User: The target is the ribosome-associated translation inhibitor RaiA from Catellatospora: MTSPVLADHPVQVRTYGRVPAELISYAARKVEVVLRHAPAPVLLVRIKLSHDRGAAPSEACVRVDVDVNGADVHVRAAAPTLIEAVDLMQRRLRARVQRVHRR

The starting binder is a nanobody: QVQLVESGGGPVEAGGSLRLSCAASGRTFSSINLAWFRQAPGKEREFLSVLSWSSGITSIADSVKGRFTMSRDPAKITVYLQMNGLKPEDTAVYYCAAAYLPGGILVIDENGYSDWGQGTQVTVSS

Predicted complex (target, then binder):
Amino acid sequence: MTSPVLADHPVQVRTYGRVPAELISYAARKVEVVLRHAPAPVLLVRIKLSHDRGAAPSEACVRVDVDVNGADVHVRAAAPTLIEAVDLMQRRLRARVQRVHRR
Amino acid sequence: QVQLVESGGGPVEAGGSLRLSCAASGRTFSSINLAWFRQAPGKEREFLSVLSWSSGITSIADSVKGRFTMSRDPAKITVYLQMNGLKPEDTAVYYCAAAYLPGGILVIDENGYSDWGQGTQVTVSS
Repeated sequence: MTSPVLADHPVQVRTYGRVPAELISYAARKVEVVLRHAPAPVLLVRIKLSHDRGAAPSEACVRVDVDVNGADVHVRAAAPTLIEAVDLMQRRLRARVQRVHRR
Repeated sequence: QVQLVESGGGPVEAGGSLRLSCAASGRTFSSINLAWFRQAPGKEREFLSVLSWSSGITSIADSVKGRFTMSRDPAKITVYLQMNGLKPEDTAVYYCAAAYLPGGILVIDENGYSDWGQGTQVTVSS
């Protein structure tokens, strides 16, 4: 089932390096939870995931771009694992989305 | 696991059209996303389009928007890439790929795809 908030606009995912499908789904679900409570319609969601396991220390990065009724929200997070990076991203996205159109 | 077979490639004159087909067989799920990629000699594989089977939602790369369209056959698990206004720079091997994700999640990069066809050659002459 697609997210009710995103029914007309899919979540676009770009991956850099090998990212398992379950982690792609995890990231999308974490974003969806935030955007379900967005103060205005969500028109676009893009997620970029990377994990360089060859680096020492390993580094995972998540970037999210969201269009909330014409207002652009950009969030990024980095952590040793994708799960940690996604969780950090979700916290940051929630804070940024709640402040959209607060004028 | 799904098996993917591309067809419809071949030589075509510049300005011409081709329709590529990708037939999926074997064990498939409604969560399947089917995508088209291409790779020209010496270049990286390029995303062209993706279709979510469960939702019917598509996305198409800006580089080919207006010339290429993706569609599906509702009677069988087959997707099409209609290519119009072909140019010599469209010469490449065209690949079909599959990923399994909830509807509404469209992967636009090759690294998110687990199953690939063998490809079909498109050659556009000037």

Where do they meet?

Reply: Mainly along the target's V11–Y16 strand and a helix carrying A21, I24, S25 and A28. In the binder's CDR3, G104, L106 and I108 form backbone hydrogen bonds with the strand, L101 and I105 lie against the helix, and D109 touches target R14. From CDR2, I57 meets target P10 and S59 hydrogen-bonds to Q12.

All structures and outcomes here are computed, and none is measured experimentally. Numbering is sequential along each chain, not by an antibody scheme; the target residues discussed are all below 50, the binder's above.

User: What does L106→F do?

Reply: It is expected to help, and this variant becomes the parent, the design to beat. Like leucine, phenylalanine rests on P10 and bonds through its backbone to V11 and V13. An aromatic face may suit the proline ring better. D109 also gains packing and a hydrogen bond with T15.

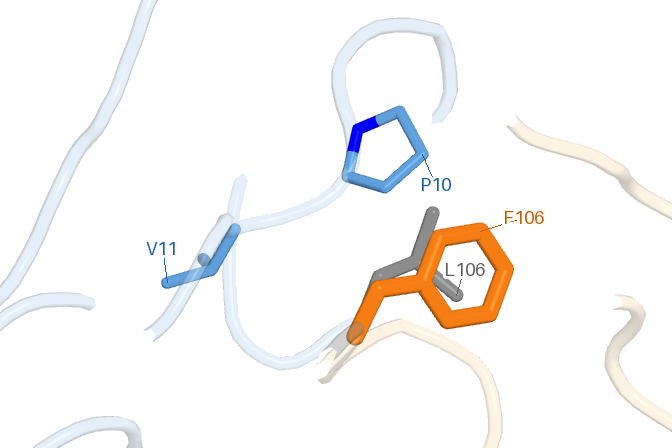
L106→F beside target P10 and V11, with the old side chain gray, the new one orange and the target blue. Here and below, any dashes link polar atoms that lie close in one sampled model; some don't hold up in repeat predictions, and the text doesn't count them.

User: And I108→L?

Reply: It outperforms the parent in silico and is carried forward. The backbone bond to V13 and the R14 contact remain, while leucine adds Q12. Moving the branch outward probably lets it cover both side chains.

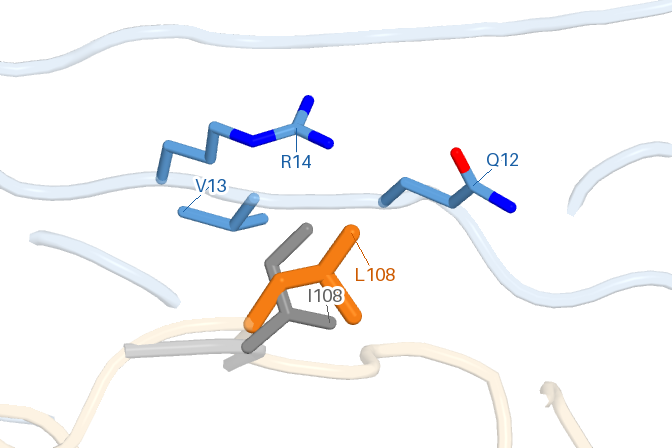
I108→L with target Q12, V13 and R14.

User: What about L101→A?

Reply: That is expected to hurt badly. Leucine covers A21 and I24, whereas alanine makes no lasting contact, presumably leaving this hydrophobic patch bare.

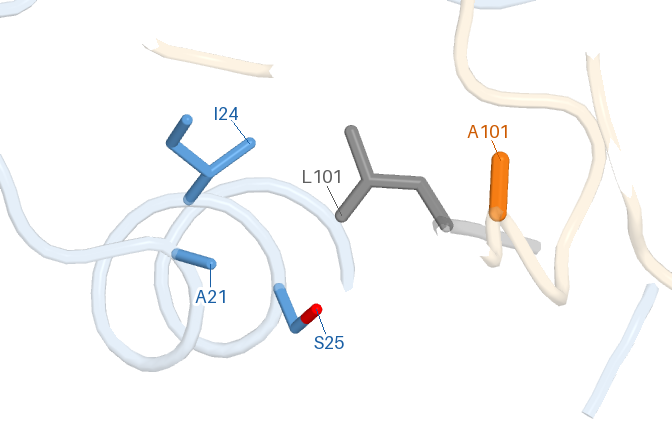
L101→A with target A21, I24 and S25.

User: L101→M + L108→Y?

Reply: The pair is about level in silico, so the parent stays. Methionine retains I24 but loses A21, and tyrosine reproduces leucine's contacts. Both seem tolerable, though their effects could offset each other.

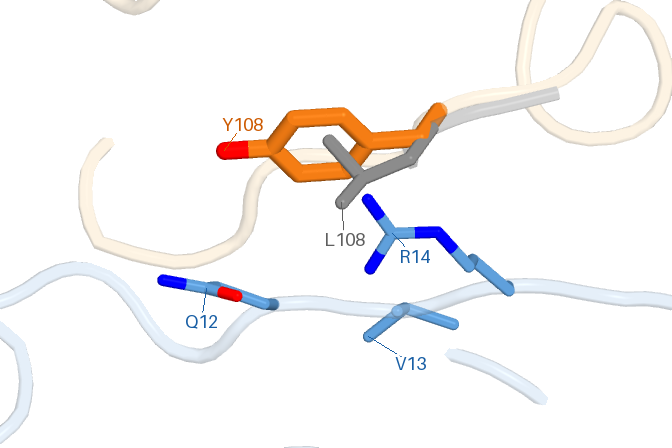
L108→Y with target Q12, V13 and R14.

User: How does I105→M fare?

Reply: It underperforms by a wide margin in silico. Isoleucine sits against A28, but with methionine the binder has no reliable placement. A compact, branched side chain may matter here.

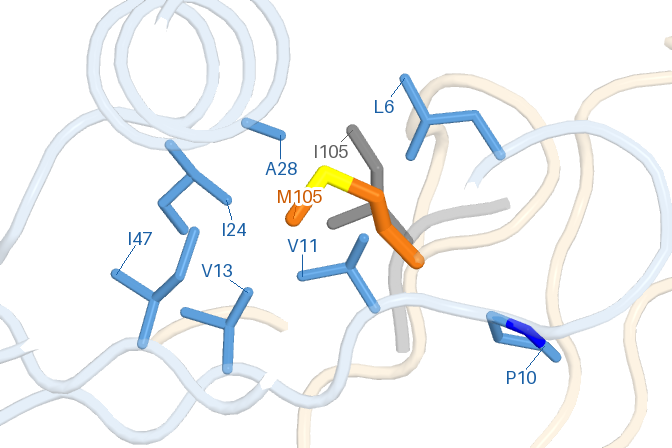
I105→M, overlaid on the parent's pose, near target V11, V13, I24 and A28.

User: And D109→Y?

Reply: This too is expected to hurt greatly. Aspartate touches T15 and hydrogen-bonds to its backbone and side chain. Tyrosine yields no dependable pose, perhaps because a bulky ring cannot reproduce that close polar fit.

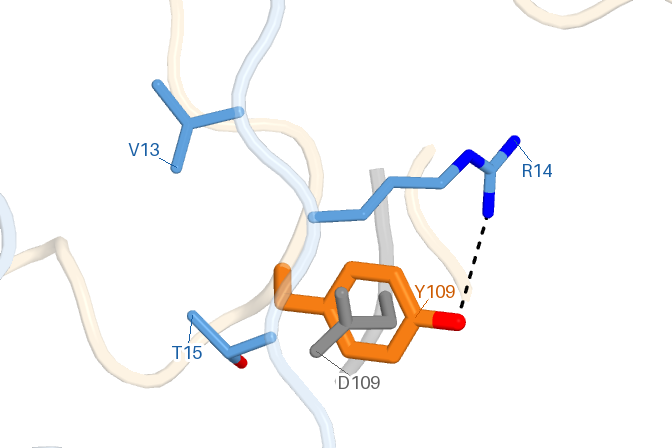
D109→Y with target V13, R14 and T15.

User: What about D109→Q?

Reply: In silico, it underperforms severely. Glutamine keeps the bond to T15's backbone and touches R14, but loses the packing and other bond with T15. It may be too long for this spot.

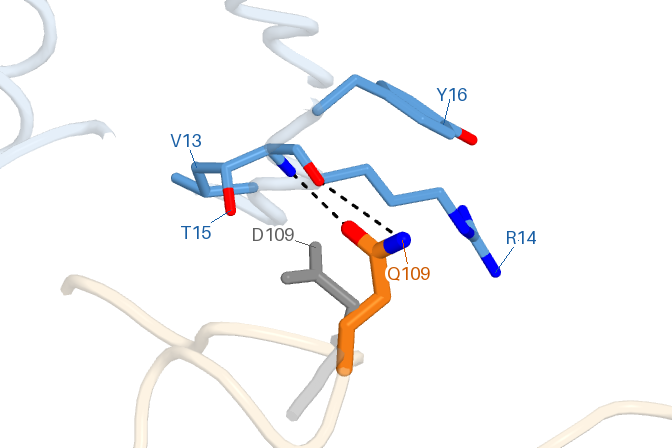
D109→Q with target V13 through Y16.

User: What happens with I105→W?

Reply: It is expected to hurt considerably. Beyond A28, tryptophan reaches V11, V13, V31, E32, V45 and I47, but the binder shifts. L101 picks up S25 while I57 leaves P10. The ring apparently fits only by disturbing the pose, so more contacts need not mean a better interface.

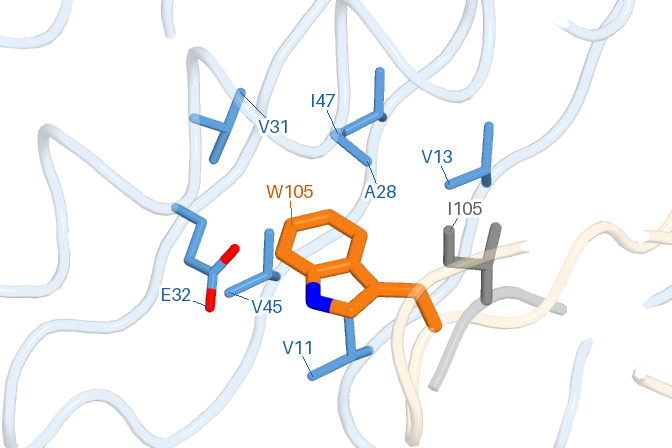
I105→W among target V11, V13, A28, V31, E32, V45 and I47.

User: And V107→K?

Reply: The variant underperforms in silico. Valine only grazes V13 and I24; lysine presses against both and touches and hydrogen-bonds to T15, while D109 loses its T15 packing. Placing a charge among hydrophobic groups may cost more than the new bond returns.

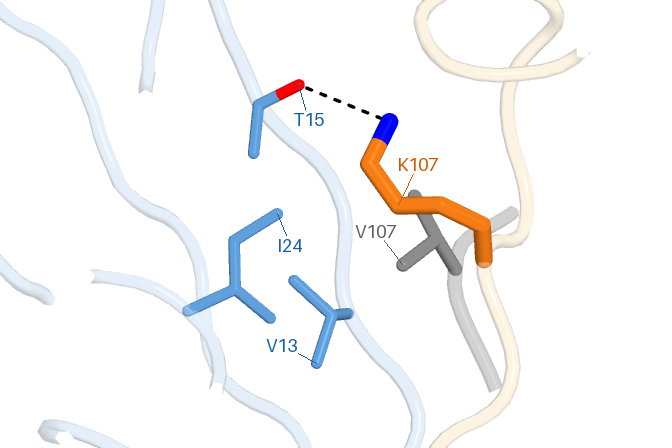
V107→K with target V13, T15 and I24.

User: F106→Y?

Reply: It is expected to hurt. Tyrosine preserves the P10 contact and both backbone bonds, but I57 loses P10. The added hydroxyl may unsettle the packing around that proline.

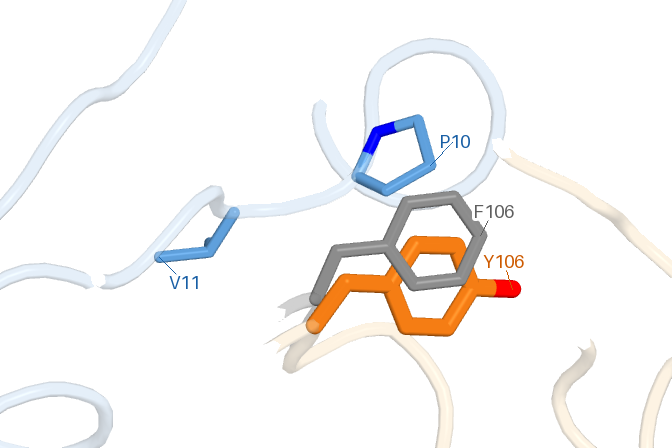
F106→Y with target P10 and V11.

User: What about S59→A + D109→A?

Reply: Together they underperform heavily in silico. Position 59 merely brushes Q12 either way, whereas A109 gives up the T15 hydrogen bonds, and L101 loses I24. The lost bonds are the likelier cause, although neither replacement is isolated.

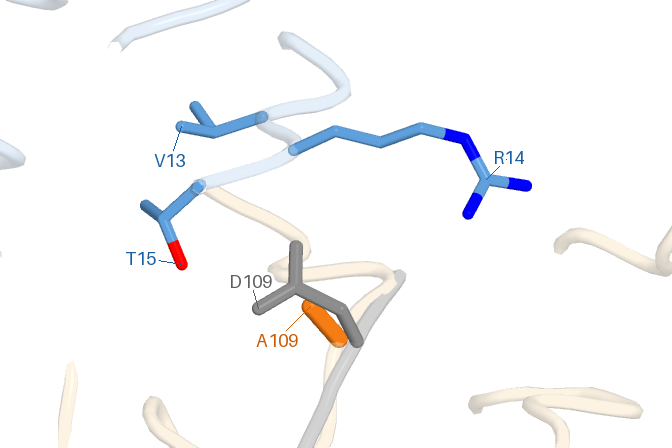
D109→A with target V13, R14 and T15.

User: And L108→K?

Reply: Lysine is expected to hurt a great deal. It keeps leucine's contacts and even adds hydrogen bonds with Q12 and R14, so the contacts alone don't explain this. Repulsion from the positively charged R14 is one possibility.

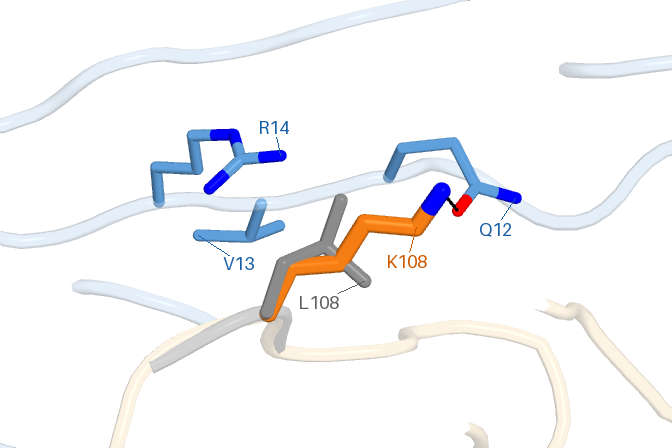
L108→K with target Q12, V13 and R14.

User: How about P102→K + L108→A?

Reply: This variant underperforms sharply in silico and has no trustworthy pose. In the parent, P102 skims S25 and L108 covers Q12 and R14. Losing proline's rigidity, leucine's packing or both could be responsible.

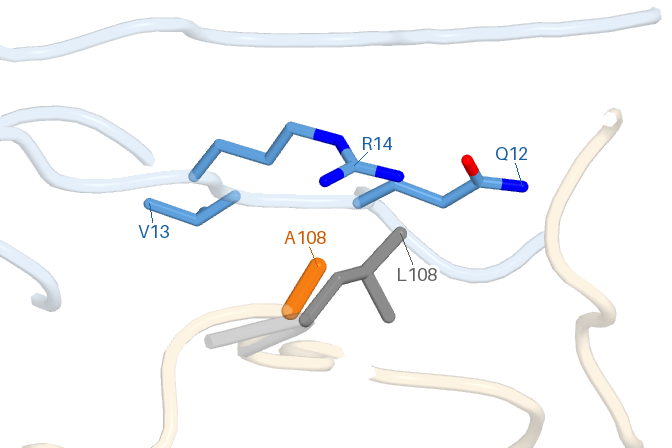
L108→A with target Q12, V13 and R14.

User: G104→N + D109→N?

Reply: The combination outperforms the parent in silico and takes its place. N104 keeps glycine's backbone bond to V11. N109 holds T15's backbone and touches R14, giving up its other T15 contacts, while binder N111 now packs against T15.

Asparagine at 109 makes the same contacts as glutamine, so those alone don't explain the gain. Its shorter reach may fit better, or N104 may contribute; neither can be credited separately.

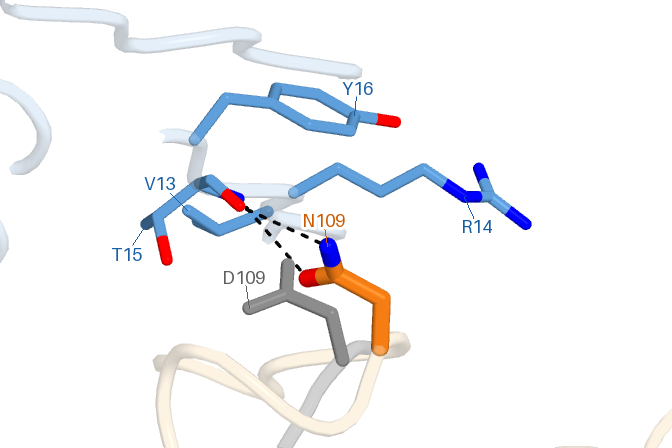
D109→N with target V13 through Y16.

User: What does L101→F do?

Reply: It is expected to hurt. The ring still covers A21 and I24, and I57 gains D8, but N111 loses its T15 packing. Extra bulk may nudge the loop out of position.

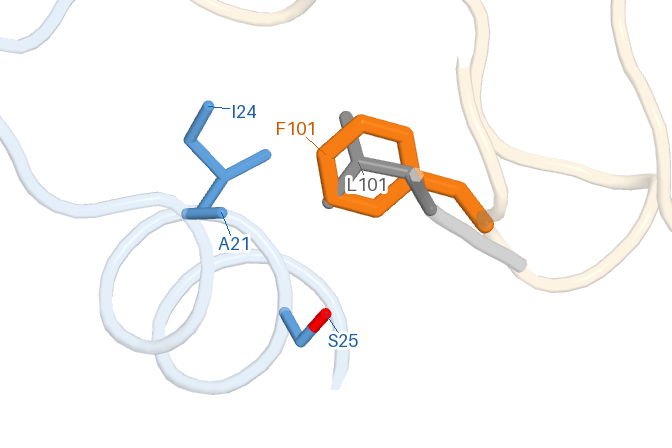
L101→F with target A21, I24 and S25.

User: And N111→D?

Reply: It is expected to make little difference, and N111 stays. Both residues touch and hydrogen-bond to T15. Aspartate trades bonds to the backbone of T15 and G17 for one to that of R18, apparently an even exchange.

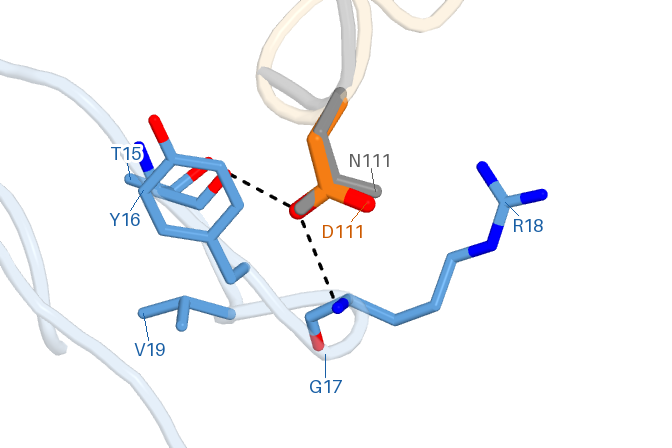
N111→D with target T15 through V19.

User: L101→Y?

Reply: Tyrosine underperforms leucine in silico, though it retains A21 and I24 and N104 gains P10. The contacts show no clear cause, but together with phenylalanine it suggests that flat rings suit this patch less well.

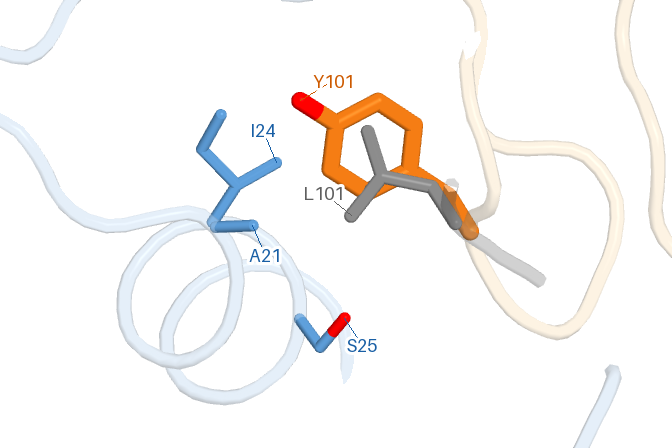
L101→Y with target A21, I24 and S25.

User: What about G112→F?

Reply: It is expected to hurt substantially. Glycine scarcely meets T15, whereas phenylalanine reaches I24. V107 also gains I24, S59 bonds to Q12, and D62 forms a salt bridge with R46. However, L101 loses I24, N109 loses R14, and N111 loses a bond to T15. The ring seems to displace more useful contacts than it creates.

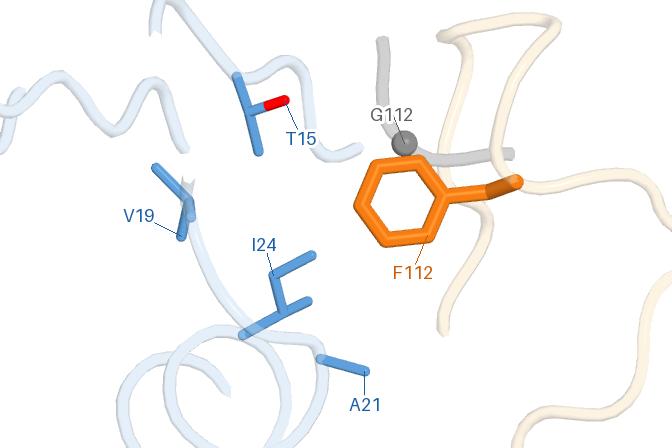
G112→F with target T15, V19, A21 and I24.

User: Which design comes out best overall?

Reply: The one carrying G104→N + L106→F + I108→L + D109→N. It far outperforms the start in silico, with a confidently predicted interface: QVQLVESGGGPVEAGGSLRLSCAASGRTFSSINLAWFRQAPGKEREFLSVLSWSSGITSIADSVKGRFTMSRDPAKITVYLQMNGLKPEDTAVYYCAAAYLPGNIFVLNENGYSDWGQGTQVTVSS

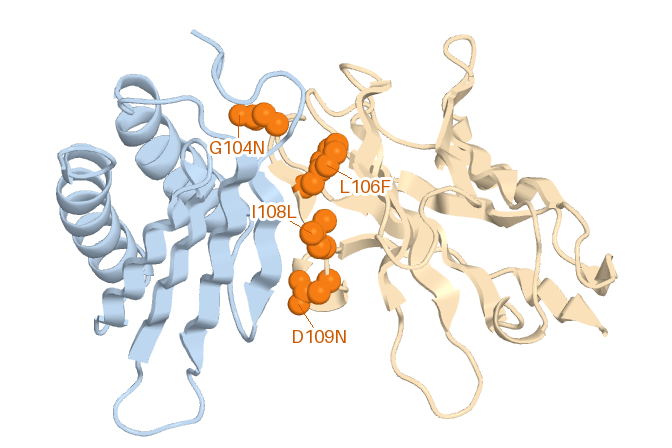
The final complex, with the target pale blue, the binder pale orange and side chains that differ from the start as orange spheres.

User: What does this target want from a binder?

Reply: The predictions favor a CDR3 that pairs with target V11 and V13 through the backbone at 104, 106 and 108. Around that pairing, they favor leucine at 101 on A21 and I24, isoleucine at 105 by S25 and A28, phenylalanine at 106 sharing P10 with I57, and leucine at 108 across Q12 and R14. Near T15, they prefer short polar side chains: asparagine or aspartate at 111, and at 109 aspartate or, better, asparagine paired with N104.

They disfavor alanine or aromatic rings at 101, methionine or tryptophan at 105, tyrosine at 106, lysine at 107 or 108, longer side chains at 109 and a bulky ring at 112. Added contacts seem to count for little when they disturb the existing fit.